# Reshaping a minibinder against a HigA family antidote protein

The surface this binder covers is a patch of short helices and connecting loops, where a cluster of hydrophobic side chains is bordered by polar and charged ones. It belongs to a HigA family addiction module antidote protein from an Omnitrophica bacterium, and the sequence may represent a single domain.

Target: MNEKMHPGELLLEELLERGYIPNDFAEQFGLDPQVVLDLCKKESSIDSDLADKLAASLGTSSALWMNLQKSFDEKRMPGDIGC

Starting binder, 85 residues: HKRIEEIIEVLEILVKEAKSETTAIYYMFILYRISRMSRSERRMEKIVRLARRLAERFKDDGILNSILRKMEKALREFRERERQQ

In silico complex, binder last:
Amino acid sequence: MNEKMHPGELLLEELLERGYIPNDFAEQFGLDPQVVLDLCKKESSIDSDLADKLAASLGTSSALWMNLQKSFDEKRMPGDIGC
Amino acid sequence: HKRIEEIIEVLEILVKEAKSETTAIYYMFILYRISRMSRSERRMEKIVRLARRLAERFKDDGILNSILRKMEKALREFRERERQQ
């Protein structure tokens, strides 16, 4: 697993592989389309509530998403203030 | 397959008129989906060319470039499978 991967990169890859247009994905699984797009752009982070929703939608564990977010945050921590 | 060609012609126009990153990403996902549904190298090449034009208009967007690279990889893999058969 690439520890430098933003969780939004995995989300984008999963949507592409499954053939889901982001708005269709969000509509089908009760997600906010803007939240999905912001995450795919690596402009937002995943919290536990979003991780649960993504896990349910994609058939993964919530821990997968939370661990990716934590790994990404740990990479940025020493002096990177990307909020 | 004729409907796919008509969709591509419409997308050619829409790609030129895309004014926002969000719209461009939406069109890129459609192009990706159609490319994956194609079983024709020639059609995949046409779709990839449209995707490249779209990505070039929004050079700062990592999503568009990432999708384009995946489409190009899929085309290369399709060609390799054809040669091995």

Every structure and binding outcome here comes from computation, with nothing measured.

The binder meets the target with helices 2 and 4. Each mutant is built on the running best and compared with it, beginning with the starting design. Substitutions always refer to the binder.

## F29Y/R36K

Both positions are on helix 2. F29 nestles among target L12, L15, L16, Y20, I21 and P22, while R36 forms a salt bridge and a backbone hydrogen bond with target E17. Would this mutant hurt the binder's grip?

Prediction: Yes, it should weaken binding.

No reliable pose emerges. Tyrosine may bring a hydroxyl into greasy surroundings, and lysine offers less hydrogen bonding than arginine, but either could be responsible.

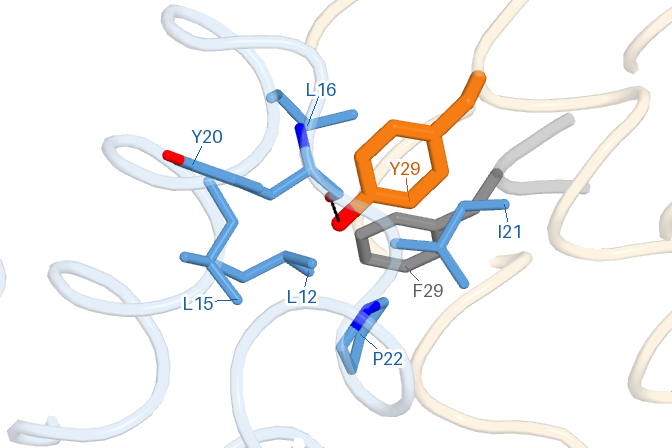
F29Y beside target L12, L16 and I21, with the old side chain gray, the new one orange and target residues blue. These views use one predicted model apiece and draw its polar contacts as dashes; some don't hold up in repeat predictions, and the text doesn't count them.

## F29L/Y32R

F29 occupies the target's hydrophobic cluster, and Y32, a turn along, rests on target L16. Would one anticipate weaker binding than the running best?

Prediction: Yes, weaker binding is anticipated.

The mutant's placement is uncertain. Exchanging both aromatic rings, one for a charged side chain, plausibly leaves target L16 less well covered.

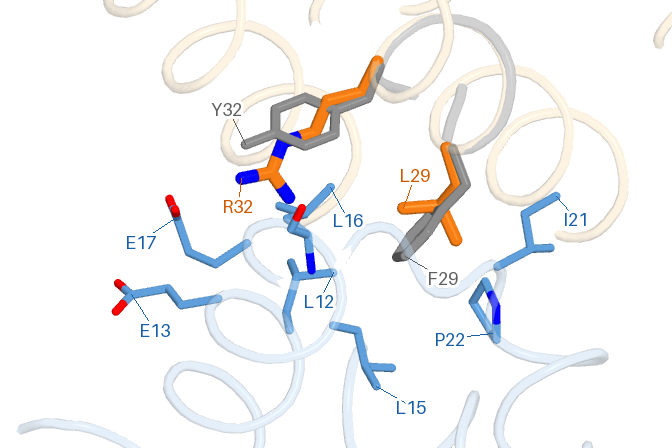
F29L/Y32R laid onto the earlier pose, near target L12, L16 and E17.

## T22L/R36F/K70N

T22 on helix 2 grazes target L37 and K41. R36 pairs with target E17, and K70 on helix 4 pairs with target E13 while lying across L16. How does the interaction change?

Prediction: The modelled interaction is diminished.

There is no dependable complex to inspect. Losing both positive partners of the target's glutamates is a reasonable suspect.

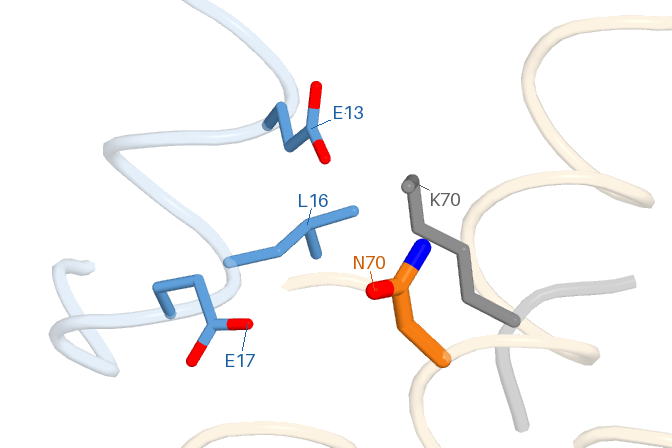
K70N with target E13, L16 and E17.

## Y26T/F29M/K70E

Y26 on helix 2 leans against target I21 and N23, F29 fills the hydrophobic cluster, and K70 bridges to target E13. Gain, loss or wash?

Prediction: A loss.

The binder finds no convincing position. Glutamate at 70 would face a like charge, though the simultaneous removal of two rings could also matter.

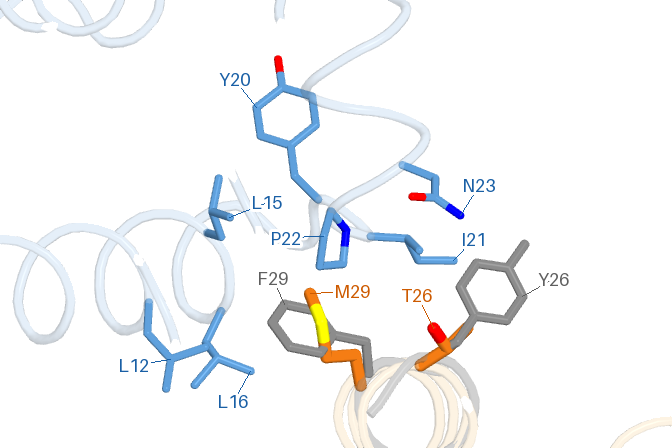
F29M and Y26T overlaid on the earlier pose, with target L16, I21 and N23.

## E21R/R36N

Near the start of helix 2, binder E21 forms a salt bridge with target K41. Farther along, R36 forms one with target E17. Would this pair tighten or loosen the grip?

Prediction: It is expected to loosen it.

The docking is unresolved. Neither replacement can preserve the original charge pairing, and arginine at 21 may repel target K41.

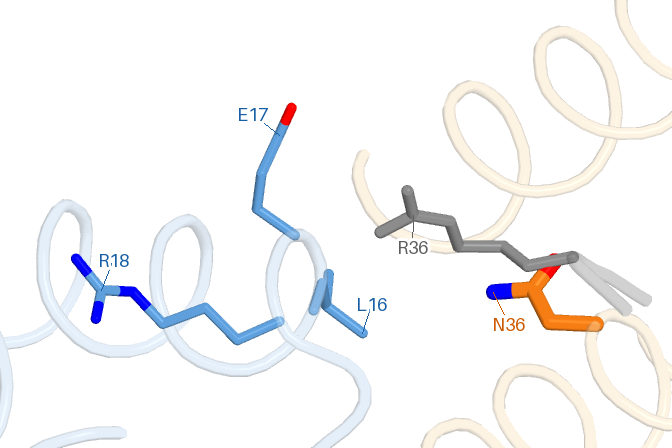
R36N near target L16, E17 and R18.

## E21D/Y26F

Binder E21 reaches target K41, and Y26 touches target I21 and N23. Would these substitutions hurt the grip?

Prediction: Yes, binding is predicted to weaken.

No trustworthy pose results. Aspartate shortens the acid's reach and phenylalanine drops a hydroxyl, but the contacts do not show which matters.

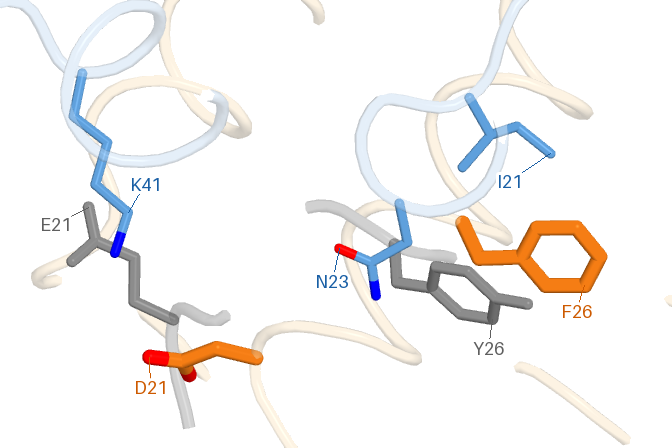
Y26F/E21D alongside target I21, N23 and K41.

## I30A/R33I

Both residues sit on helix 2 facing a target loop, where I30 just brushes I21 and R33 just brushes G19. Should we anticipate weaker binding?

Prediction: No, much better binding is anticipated.

I33 settles against target G19 and Y20, while A30 keeps only a light touch on I21. Binder T22 and I25 now engage target L37 and Y26 reaches target P22, although R36 loses its salt bridge.

A compact hydrophobic side chain probably suits this loop better than a long charged one, and alanine may give the helix room to settle. The pair shares the credit and is carried forward as the running best.

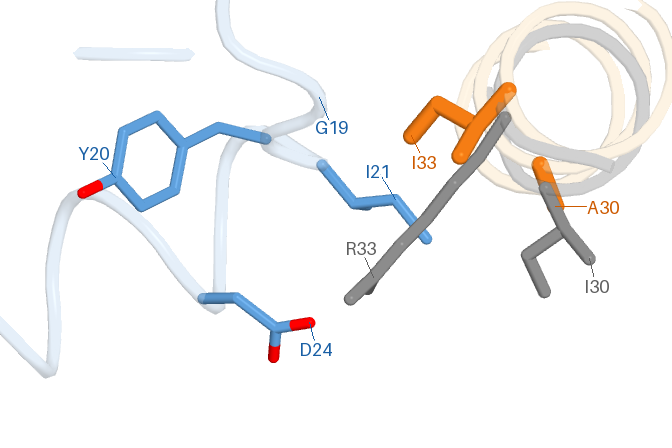
R33I/I30A facing target G19, Y20 and I21.

## F29A/G62D

F29 now contacts target L12, L15, L16, I21 and P22. G62 on helix 4 has no lasting target contact. What happens to the interaction?

Prediction: It is greatly diminished in the model.

The pose becomes unreliable. Alanine would vacate much of the ring's space, which this version of the interface may not tolerate. The added aspartate could also contribute.

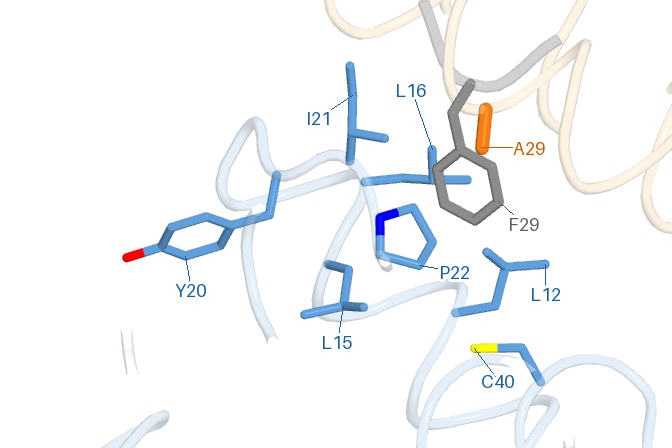
F29A amid target L12, L15, L16, I21 and P22.

## F29A/R36E

F29 sits in the hydrophobic cluster, and R36 now only skims target E17. Is this a gain, a loss or a wash?

Prediction: A large loss.

No clear binding arrangement appears. Besides giving up the ring, the mutant puts an acid near target E17, where repulsion is plausible.

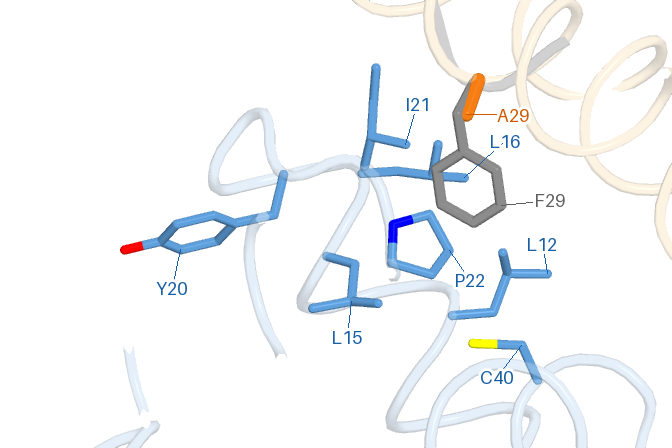
F29A placed on the earlier pose, with target L12, L16 and I21.

## F29A/A30Q/I33H

Along helix 2, F29 covers the hydrophobic cluster, A30 grazes target I21, and I33 lies against target G19 and Y20. Tighter or looser?

Prediction: The computed grip is far looser.

The complex is poorly defined. The mutant removes bulk at 29 and adds polarity at 30 and 33, so the whole hydrophobic stretch may fit less well.

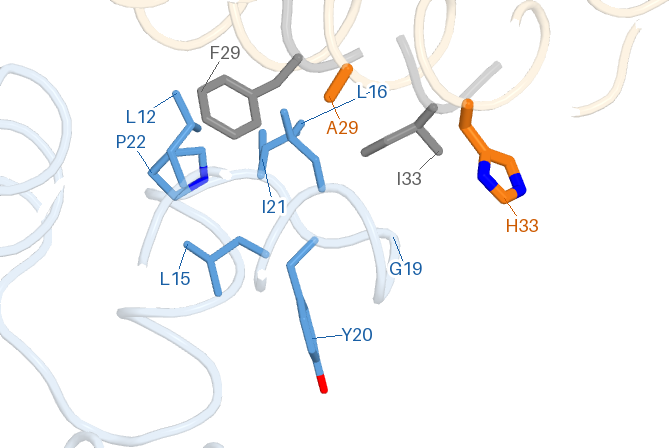
F29A and I33H near target L16, G19, Y20 and I21.

## I25M/F29N

I25 on helix 2 rests against target L37 and K41, a turn from F29 in the cluster. Would changing both hurt the grip?

Prediction: Yes, it should weaken binding sharply.

No credible pose is found. Asparagine's amide is probably costly to bury among leucines, and flexible methionine may fit less snugly than isoleucine.

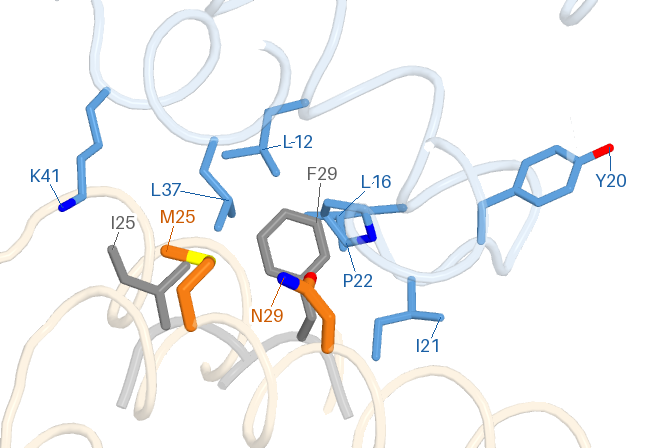
F29N/I25M with target L16, I21, L37 and K41.

## F29L/I67L

F29 on helix 2 and I67 on helix 4 both touch target L12, with F29 also spanning the neighboring cluster. Would one expect weaker binding?

Prediction: Yes, far weaker binding is expected.

The binder's position is left in doubt. Both replacements are hydrophobic, which suggests that shape matters around target L12, though neither is tested alone.

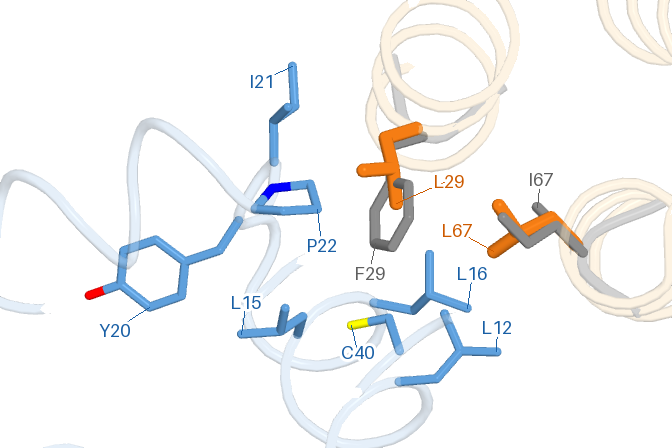
F29L/I67L superimposed on the earlier pose, near target L12, L16 and C40.

## T22D/M37R/D61S

T22 touches target L37. Binder M37 on helix 2 and D61 in a loop make no persistent target contact. How do these substitutions alter the interaction?

Prediction: The modelled interaction is enhanced.

D22 keeps the contact with target L37 and adds a salt bridge to K41, while R37 and S61 stay clear of the target. The new charge pair is the likeliest explanation, although indirect effects from the other two remain possible. All three enter the running best.

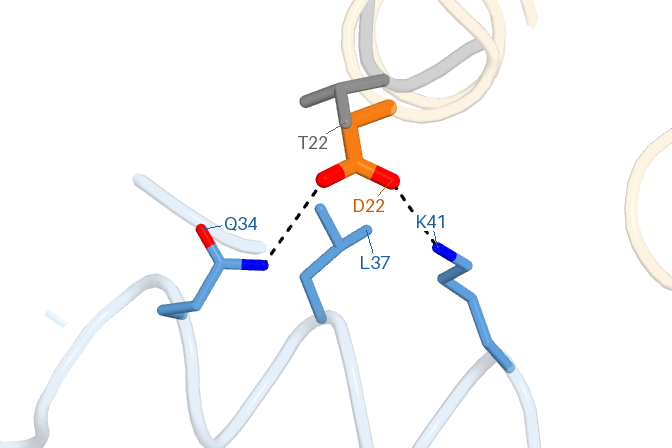
T22D beside target Q34, L37 and K41.

## I25Q/F29I

I25 lies against target L37 and K41, and F29 against the hydrophobic cluster. Quick check: gain, loss or wash?

Prediction: A heavy loss.

The mutant yields no secure pose. Glutamine may be too polar for target L37, and branched isoleucine may sit awkwardly where a flat ring fits.

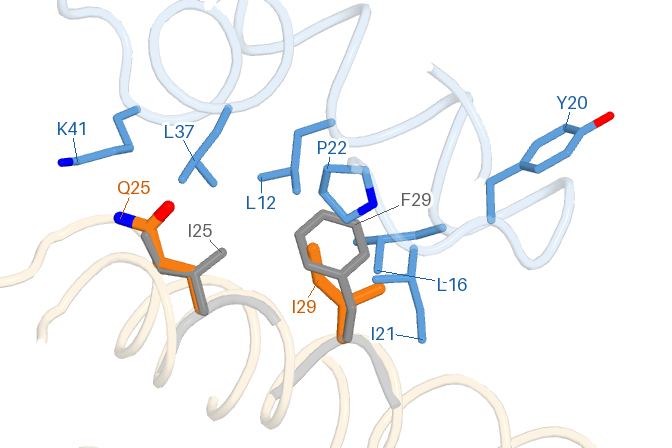
F29I/I25Q laid over the earlier pose, with target L16, I21, L37 and K41.

## Y26N/F29A

Y26 spreads across target I21, P22, N23 and L37, while F29 contacts target L12, L15, L16, I21 and P22. Would this mutant tighten or loosen the grip?

Prediction: Neither, likely; the computed binding is about the same.

N26 stays against target I21 and N23 and hydrogen bonds to both the side chain and backbone of N23. A29 retains only target I21, which A30 now also engages. Binder E21 loses its bridge to target K41.

The new hydrogen bonds may offset the lost hydrophobic contact, so the ring at 29 is not indispensable in every setting. The running best is unchanged.

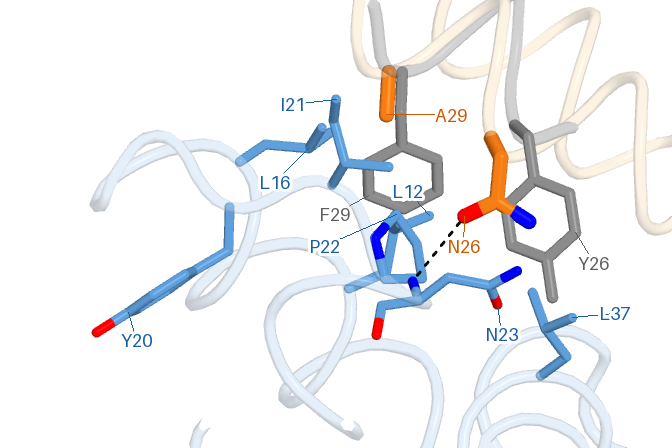
F29A/Y26N with target L16, I21, P22 and N23.

## I7G/Y26N

I7 on helix 1 has no regular contact with the target. Y26 covers target I21, P22, N23 and L37. Would this mutant hurt the grip?

Prediction: No, it should improve it.

N26 again touches target I21 and hydrogen bonds to the side chain and backbone of N23, this time with F29 in place. A30 closes against target I21, binder E21 loses its salt bridge, and G7 stays off the interface.

Asparagine's short amide, able to donate and accept hydrogen bonds, seems well matched to target N23. Any contribution from glycine cannot be separated out. Both substitutions join the running best.

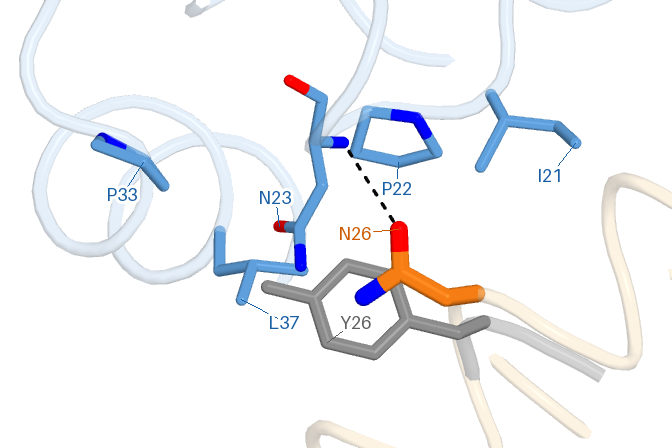
Y26N next to target I21, P22, N23 and L37.

## E17K/K46R

Binder E17 on helix 1 and K46 on helix 3 both lack sustained target contacts. Would one anticipate weaker binding?

Prediction: No, comparable binding is anticipated.

Neither new side chain engages the target, which probably explains why even a charge reversal makes little difference. The running best stays.

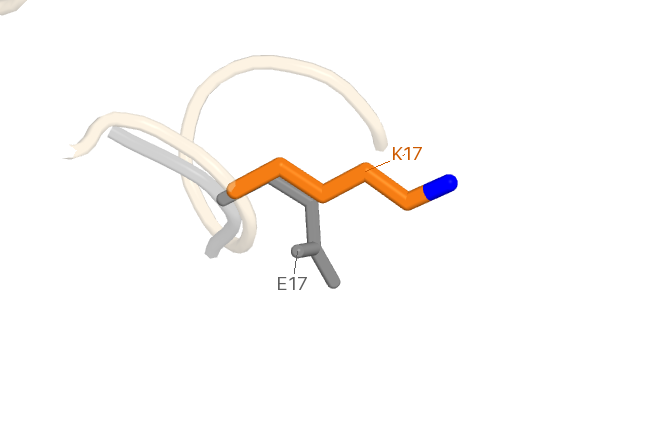
The binder's E17K, with no target residue close enough to draw.

## D22M/I63D

In the running best, D22 hydrogen bonds to target Q34, touches L37 and bridges to K41. I63 on helix 4 rests on target L12 and C40. How does the interaction respond?

Prediction: It is strongly diminished in the model.

M22 touches target Q34 and L37 but loses the polar bonds. D63 leaves target L12 and C40 and contacts K41 instead. Binder E21 regains its bridge to target K41 and no longer crowds target E43, apparently too little to compensate.

Each substitution looks mismatched, with a hydrophobic residue at a polar spot and an acid at a hydrophobic one.

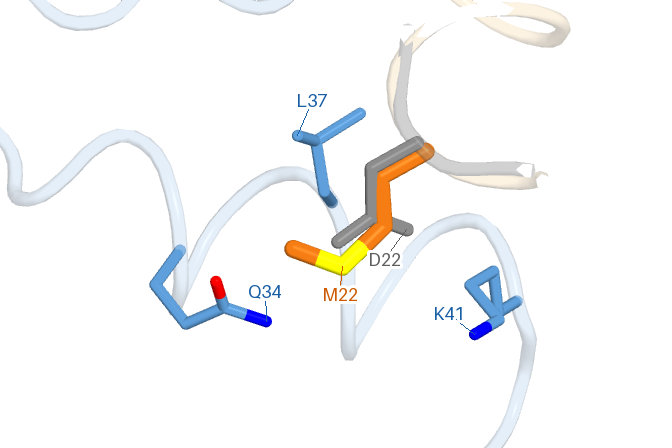
D22M near target Q34, L37 and K41.

## I25R/F29L/A30G

I25 contacts target L37 and K41, F29 fills the cluster, and A30 sits against target I21. Gain, loss or wash?

Prediction: A large loss.

No well-supported pose remains. Arginine may repel target K41, leucine covers less than the ring, and glycine can destabilize a helix. Their separate effects are unknown.

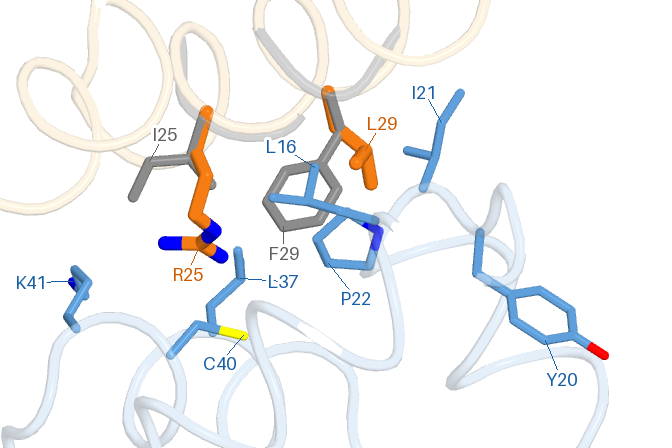
F29L and I25R set onto the earlier pose, with target L16, I21, L37 and K41.

## What this target wants

The best design overall carries I7G/T22D/Y26N/I30A/R33I/M37R/D61S. It has a confidently modelled interface and is predicted to bind far better than the start.

Final binder: HKRIEEGIEVLEILVKEAKSEDTAINYMFALYIISRRSRSERRMEKIVRLARRLAERFKDSGILNSILRKMEKALREFRERERQQ

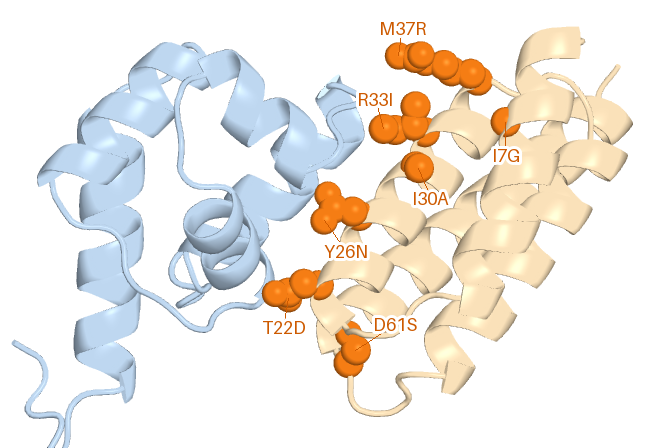
The final complex, with the target pale blue, the binder pale orange and side chains that differ from the start as orange spheres.

The predictions favor a hydrophobic center. Binder F29 covers the cluster around target L16, supported by Y32, while isoleucines at 63 and 67 cover target L12 and I25 meets target L37. Against the target's loop from G19 to I21, they favor a small residue at 30 together with a branched hydrophobic one at 33.

Around that center, they favor short polar side chains with definite partners: aspartate at 22 for target Q34 and K41, and asparagine at 26 for target N23. Binder K70 pairs with target E13, and R36 hydrogen bonds to the backbone of target L16 and E17. The salt bridges originally made by binder E21 and R36 appear expendable, and E21 ends up near a like charge, target E43.

Since every mutant combines substitutions, these preferences are inferences. The predictions argue against polar or charged residues at 25 and 63, and against acids at 36 and 70 facing the target's glutamates. They also favor keeping phenylalanine at 29: the only mutant that holds level without it gains hydrogen bonds to target N23 at the same time.